User: A methionine sits in a helical part of the site, close in sequence to an arginine and a glutamine. The target is a DJ-1/PfpI domain-containing protein from Bacillota, possibly one domain of a longer chain, and the binder is a nanobody.

Target sequence: MKRITALLYHDFTALDALGPLEVLGRLPGYEIRYASLSGGPVSNEKGLVVMTEALSSPGPGDILLIPGGMGSRQLVLQDDFLAALRKAALASTLVMTVCTGSALAAAAGLLDGLHATGNKKAFDWTMSMGKKVLWQRDARWTRDGKFYTAAGVSAGIDMALGFVADRFGRERALSLAESMEYGWNERPEDGWCFKRQGK

Starting nanobody: QVKLQESGGGLVQPGESLTLSCAVSVRGVSIKLYGWYRQAPGKQREMVASIFDTGSPAYLDSVKGRFTVSRDNTKNTVKLQMNSLKPEDTAIYYCNAFSASDYDEEDYWGQGTQVTVSS

Computed backbone of the complex, before any changes:
């Protein structure tokens, strides 16, 4: 059984985690885990509380999912969090970020030289967290090596389906999207849903 | 609308203190997080300290114990008390405000104030 570990923290954006997990949790052979640095309850400003285990070492085939959220704005200053994130991500088979989750990964030194994106409203701030990252401002999501990074909130769902397509084939991803009654945007370069793109 | 104006920079000797102040003018938005960033010549801008609207602060490790961020809501200011200054602290310091609402998330920046610690 392969694990999908969502690394939660105070004031994470719920859909950044739960959106991709709804997709990935429908895959056979995967078990969802909710973790935080120290374990215990994690809450956000929308009143969601999730019981978490302490972050542990990943096993073979494990996926690490890093949501964004307001809490990321202070976590980029916390060396113990960034060190734990880096250790877990380096040992993980695959790493997924949503929204400002890529700012956390960049601050942990994980994205240098890789193509990555984040939510468009916070993009300038996110870019400041990793000057050696090949930031793709207009992408809805990117894949580079074992790293998937998505723009804001609902883009994480499209990214997770993109992973299913990459790993198990497009037909599996389409079938999964249909079972969720979800209109999958298959195009990783399509950031059209963000008002800050401008015309 | 958000306007931020920094003051209190200057030239000091190593070991001395400075207090930076950021005058905040806010209309029509709610600020969730204030921050102090700095940028030395030829370097990337880095976050130094931040404080949530609820008063929870965080600090870059190299300034912990020396710098203190605080808010004074009655005077609409955000302050950075900088003690035991080192030459490595030399930079332009920027006040930052981050608004987050159902409609918009936006960072606002002041124009910066120079802090120079002689070597």

How should I read the trials?

Reply: All structures and effects on binding come from computer prediction, not from laboratory measurement. Each trial changes the template, meaning the best nanobody so far, and is compared with it. Residues are numbered sequentially along each chain, not by an antibody scheme.

User: What does p.Phe98Asp do in CDR3?

Reply: Computed binding goes down, so the template stays. Phe98 rests against the target's Met70 and Arg73, whereas the aspartate variant has no reliable placement on the target. Although aspartate could in principle pair with arginine, it probably cannot replace the broad nonpolar surface of the ring.

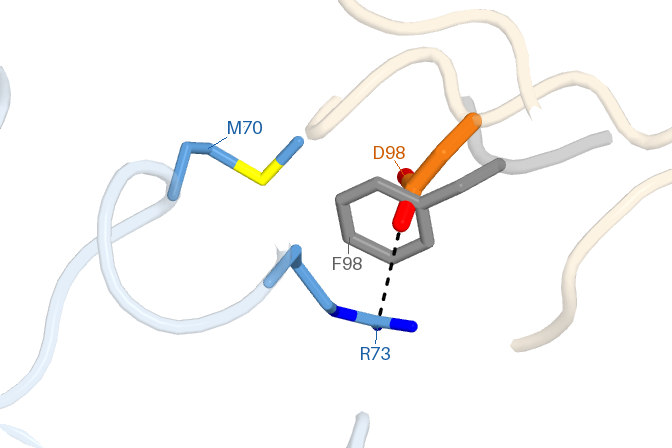
The p.Phe98Asp change beside target Met70 and Arg73, with the old side chain gray, the new one orange and target residues blue. Only one of the repeated predictions is pictured each time, with dashes for its possible hydrogen bonds; the description keeps to bonds found in a majority of the models.

User: And p.Ser56Gln/p.Asp107Met, in CDR2 and CDR3?

Reply: Predicted binding is about the same, and neither change is kept. Gln56 retains serine's backbone hydrogen bond with target Gln74, and also touches and hydrogen-bonds to target His10. Met107 gives up aspartate's salt bridge to target Arg73, but the binder's Glu105 forms one instead. Other contacts come and go, so gains and losses may cancel.

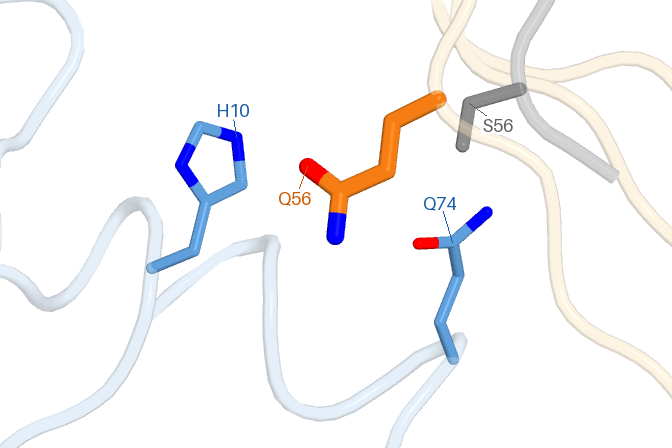
The p.Ser56Gln change with target His10 and Gln74.

User: How does p.Pro57Tyr/p.Ala58Pro fare in CDR2?

Reply: This variant is expected to be a weaker binder and is dropped. In the template, Pro57 grazes target Gln74 and Ala58 lies against it; the variant cannot be positioned with confidence. Moving a rigid proline along the chain may distort this stretch, but the two changes cannot be judged separately.

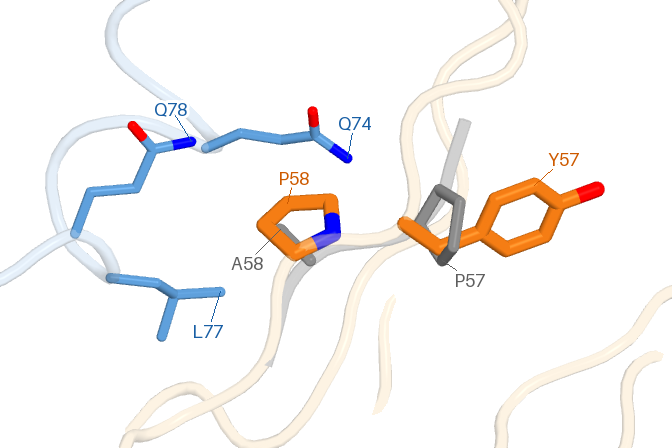
The p.Pro57Tyr/p.Ala58Pro variant laid onto the earlier pose, with target Gln74, Leu77 and Gln78.

User: What about p.Tyr59Ile, also in CDR2?

Reply: It is predicted to bind more tightly and becomes the template. Tyrosine and isoleucine both only brush target Leu77, so direct contact does not explain the gain. The binder's Asp61 acquires a hydrogen bond to the backbone of target Asp79, though it also comes near the like charge of target Asp80.

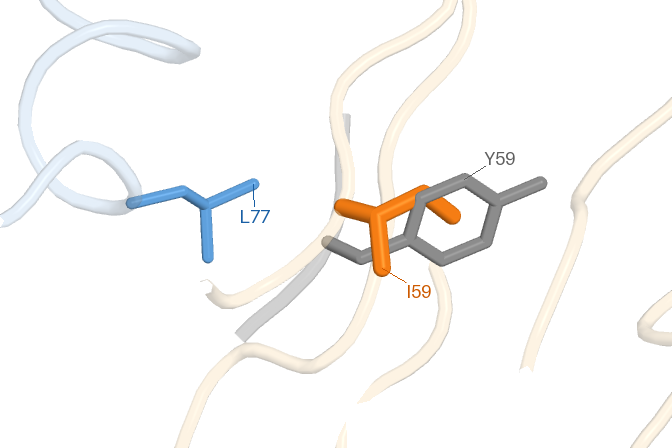
The p.Tyr59Ile change with target Leu77.

User: What happens with p.Leu33Ile/p.Phe52Arg, in CDR1 and CDR2?

Reply: Computed binding goes up, and both changes enter the template. Leu33 touches target Arg73, while Ile33 also reaches Met70. Arg52 gives up phenylalanine's contact with target Met70, stays against Gln74 and forms a salt bridge with Asp11. Elsewhere, the binder's Ala58 meets target Leu77, and its Asp61 loses the new hydrogen bond and the closeness to Asp80. The pair plausibly keeps the methionine covered while adding a charge pair, but neither change can take the credit alone.

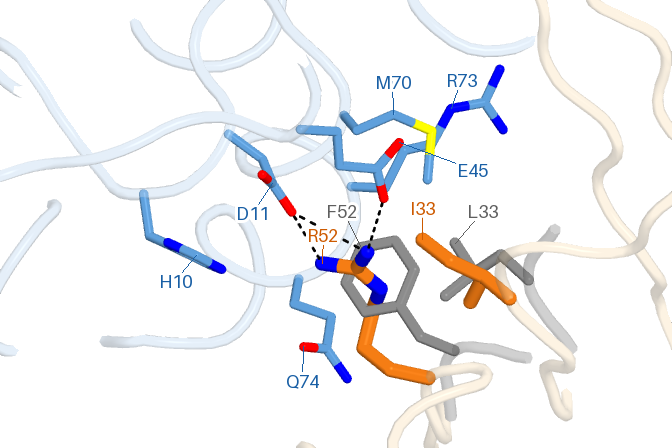
The p.Leu33Ile/p.Phe52Arg changes amid target residues including Asp11, Met70, Arg73 and Gln74.

User: Does p.Ser101Thr in CDR3 make a difference?

Reply: Computed binding holds level, and Ser101 stays. Neither residue makes lasting contact with the target, so the extra methyl group presumably has nothing to meet.

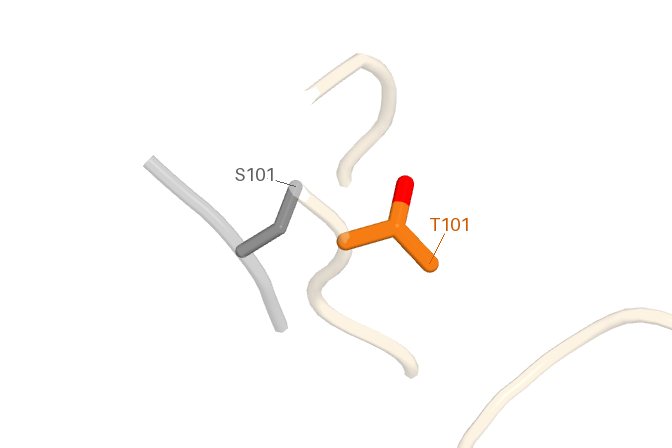
The p.Ser101Thr change, with no target residue near enough to draw.

User: What comes of p.Ser50Gln/p.Arg52His in CDR2?

Reply: The variant is far less likely to bind, by the model, and is set aside. The template's Ser50 hydrogen-bonds to target Gln74, and its Arg52 pairs with target Asp11; the variant finds no dependable pose. Histidine is shorter than arginine and mostly uncharged, while glutamine may crowd the space serine fills. Either change, or both, could be responsible.

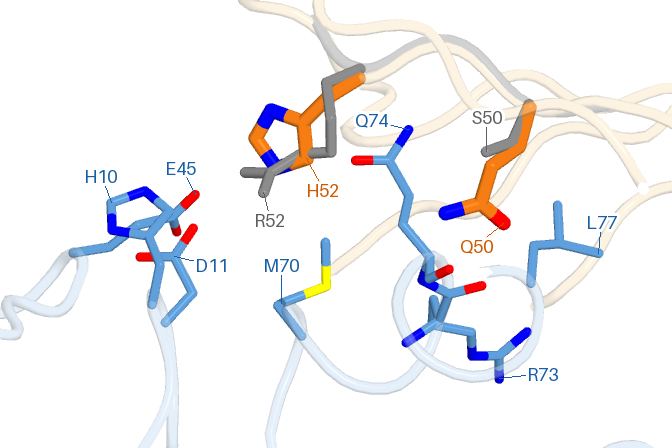
The p.Ser50Gln/p.Arg52His variant laid onto the earlier pose, with target residues including Asp11, Arg73 and Gln74.

User: And p.Tyr34Phe in CDR1?

Reply: It is expected to bind about as well as the template, which keeps Tyr34. Neither ring engages the target steadily, so the hydroxyl seems to matter little to the interface.

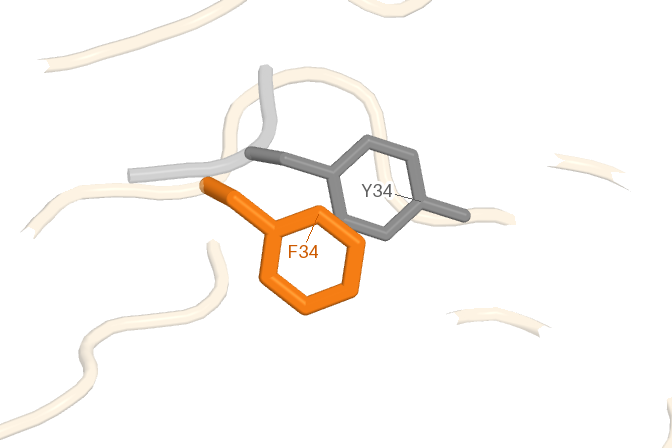
The p.Tyr34Phe change, with no target residue close enough to show.

User: What does p.Lys32Pro/p.Ile59Tyr do, in CDR1 and CDR2?

Reply: Predicted binding hardly moves, so the template is unchanged. Pro32 keeps lysine's contact with target Met70 but loses its salt bridge to Glu45. The restored Tyr59 skims target Leu77 as isoleucine does, and the binder's Asp61 no longer rests on target Asp79. The salt bridge looks dispensable, although the changes could mask each other, and isoleucine's earlier advantage may depend on context.

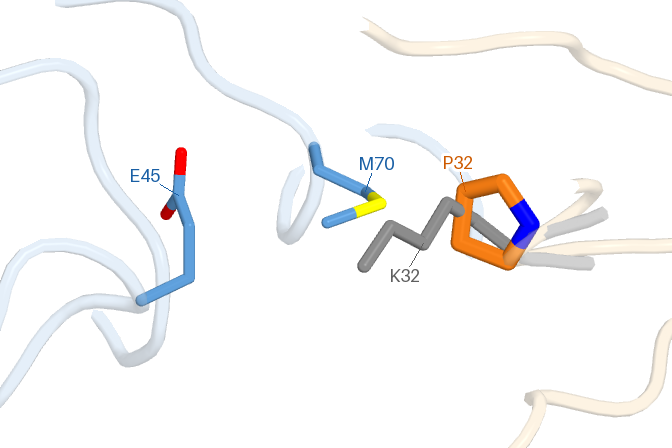
The p.Lys32Pro change with target Glu45 and Met70.

User: How about p.Asp102Trp/p.Tyr103Trp in CDR3?

Reply: The model makes it about equally likely to bind, and it is not carried forward. Asp102's salt bridge to target Lys46 disappears, as does Tyr103's faint touch on target Lys121. Neither tryptophan settles on the target, which suggests that this part of the loop contributes little.

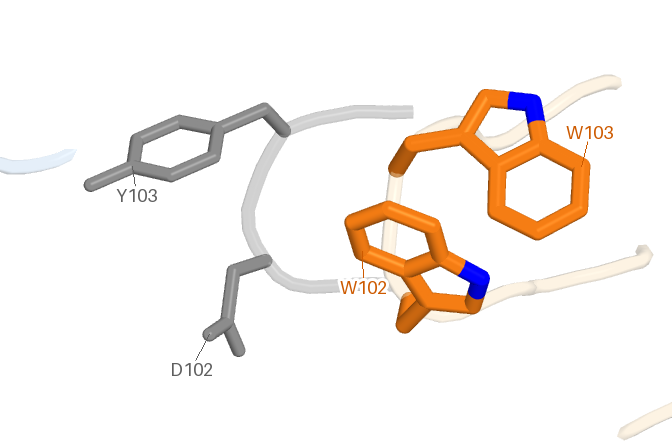
The p.Asp102Trp/p.Tyr103Trp changes, with the old binder laid onto the new pose and no target residue near enough to draw.

User: What is the effect of p.Ser56Gly in CDR2?

Reply: There is no appreciable change in computed binding, and serine remains. Glycine preserves the backbone hydrogen bond with target Gln74, an interaction that evidently needs no side chain on the binder.

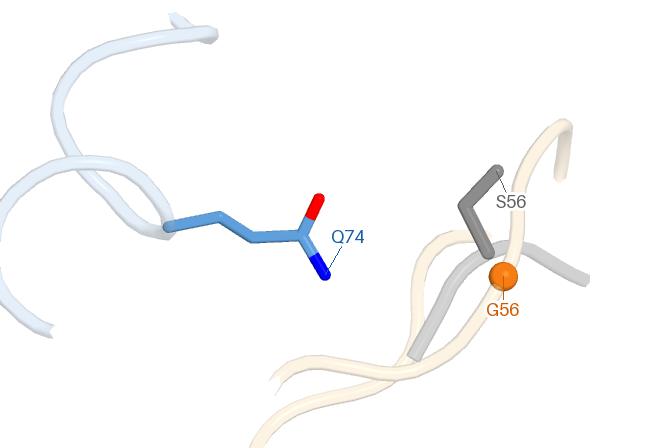
The p.Ser56Gly change with target Gln74.

User: And p.Phe98Asn in CDR3?

Reply: It is predicted to bind more weakly, so Phe98 stays. Asparagine still touches target Met70 but loses Arg73, and a new contact between the binder's Ile33 and target Gln74 does not compensate. Since neutral asparagine and charged aspartate both fall short, the likely cause is the missing ring, which can lie against both methionine and arginine.

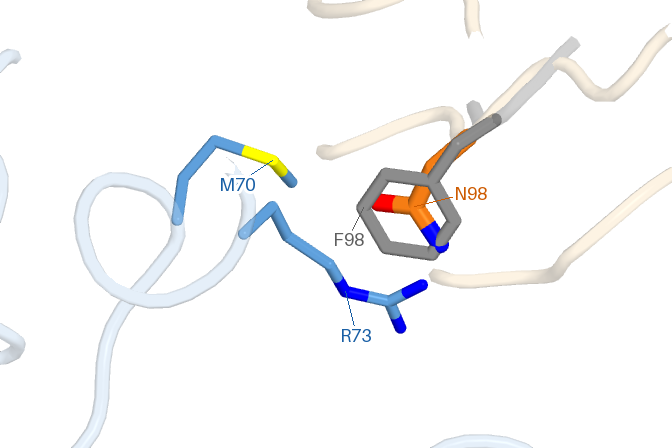
The p.Phe98Asn change with target Met70 and Arg73.

User: What follows from p.Ala100Lys in CDR3?

Reply: This variant is expected to be a stronger binder and takes over as the template. Alanine scarcely reaches target Met70, whereas lysine lies against it. Lysine has a long hydrocarbon stem beneath its charged tip, and that stem probably helps cover the methionine.

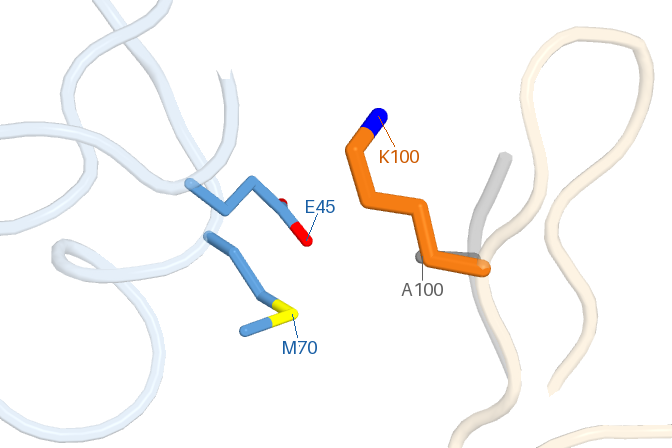
The p.Ala100Lys change with target Glu45 and Met70.

User: How does p.Ala58Leu do in CDR2?

Reply: Computed binding goes down sharply, and Ala58 is retained. Both residues touch target Gln74 and Leu77, so the contact partners do not explain the drop. Alanine may already fill a tight space that leucine overcrowds. The earlier result with proline here is compatible with a narrow tolerance, though that trial includes a second change.

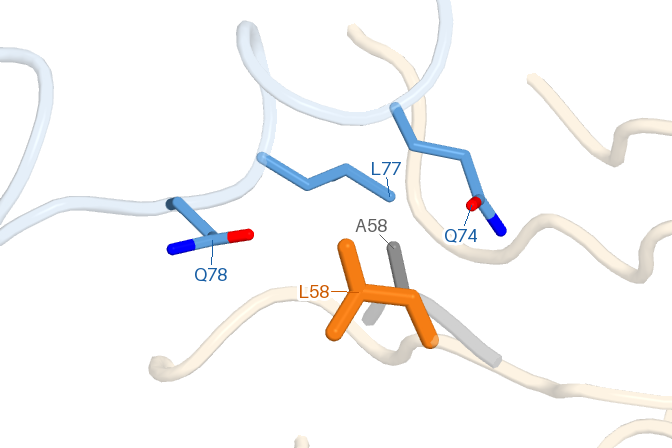
The p.Ala58Leu change with target Gln74, Leu77 and Gln78.

User: What about p.Ser56Gln on its own?

Reply: Predicted binding is essentially unchanged, so the template stands. The backbone hydrogen bond with target Gln74 persists, and this time glutamine gains no hold on target His10. Serine, glycine and glutamine appear interchangeable here.

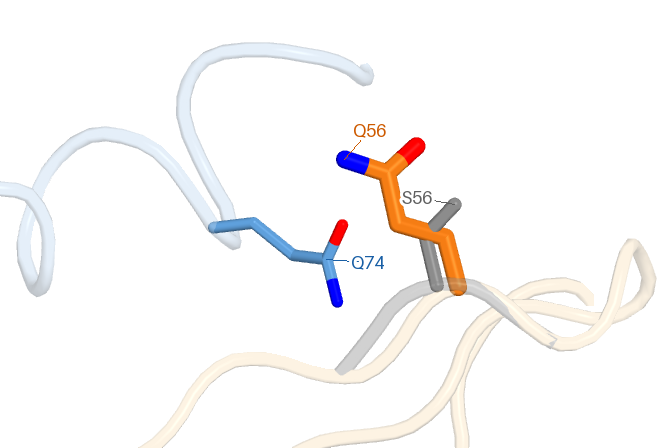
The p.Ser56Gln change with target Gln74.

User: What does p.Lys32Tyr bring to CDR1?

Reply: It is expected to be neither stronger nor weaker, and Lys32 stays. Lysine in this template touches target Met70. Tyrosine does too, and also contacts and hydrogen-bonds to target Asp11, while the binder's Ile33 reaches target Gln74. Added contacts need not improve the prediction, perhaps because a new hydrogen bond merely replaces one to water.

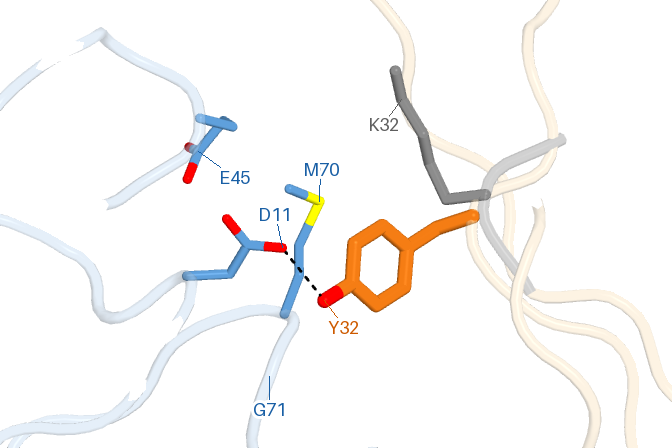
The p.Lys32Tyr change with target Asp11, Glu45, Met70 and Gly71.

User: And p.Ser56Gly/p.Asp104Tyr, in CDR2 and CDR3?

Reply: Computed binding stays about level, and neither change is adopted. Gly56 again keeps the backbone hydrogen bond with target Gln74. Tyr104 loses aspartate's salt bridge to target Lys121 and finds no stable partner, while the binder's Glu105 pairs with target Arg73. This acidic loop may be able to trade one charge pair for another.

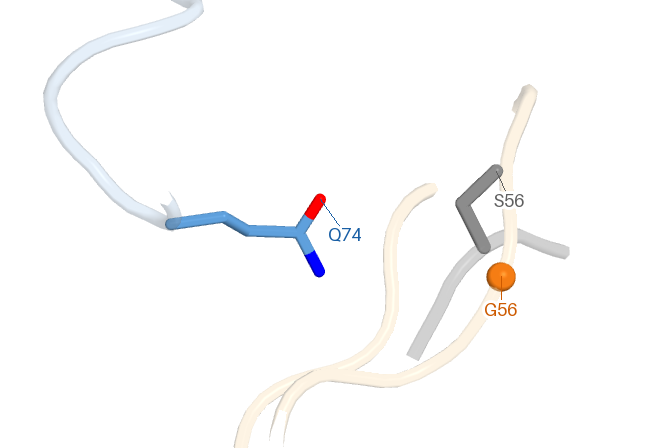
The p.Ser56Gly change with target Gln74.

User: Which design is best overall?

Reply: It is the template carrying p.Leu33Ile/p.Phe52Arg/p.Tyr59Ile/p.Ala100Lys. It is predicted to bind much more tightly than the starting nanobody, although confidence in its modelled interface is only moderate.

Final nanobody: QVKLQESGGGLVQPGESLTLSCAVSVRGVSIKIYGWYRQAPGKQREMVASIRDTGSPAILDSVKGRFTVSRDNTKNTVKLQMNSLKPEDTAIYYCNAFSKSDYDEEDYWGQGTQVTVSS

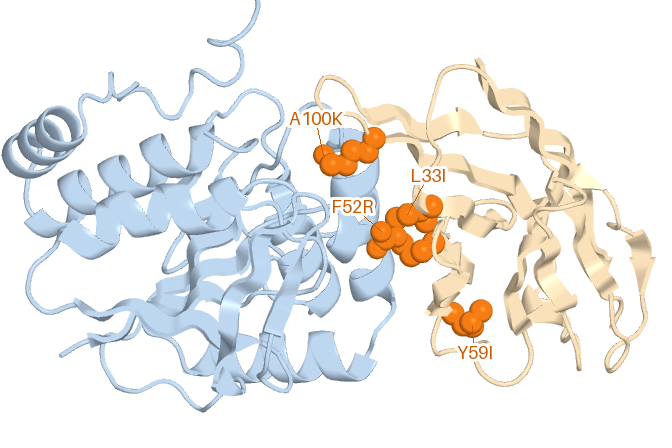
The whole final complex, with the target pale blue, the binder pale orange and the side chains that differ from the start as orange spheres.

User: What does this target want from a binder?

Reply: The predictions favor nonpolar cover over the target's Met70 and Arg73. On the binder, that means a ring at Phe98, a branched aliphatic side chain at Ile33 and a long stem at Lys100. Around target Gln74 and Leu77, they favor a small Ala58 and a backbone hydrogen bond from position 56, whose side chain can vary. They also favor Ser50, hydrogen-bonded to target Gln74, and the long, positive Arg52, paired with target Asp11, although positions 33, 50 and 52 are only tested in paired changes. Ile59 is favored for reasons that remain unclear.

The binder's framework adds Tyr37 against target Trp125, and Met47 and Leu60 against target Leu77, but no trial changes them. The individual salt bridges from binder positions 102, 104 and 107 appear replaceable, and extra bulk at 102 to 104 brings no predicted gain. The changes to avoid, by the model, are a small polar residue at 98, leucine at 58, tyrosine at 57 combined with proline at 58, and glutamine at 50 combined with histidine at 52.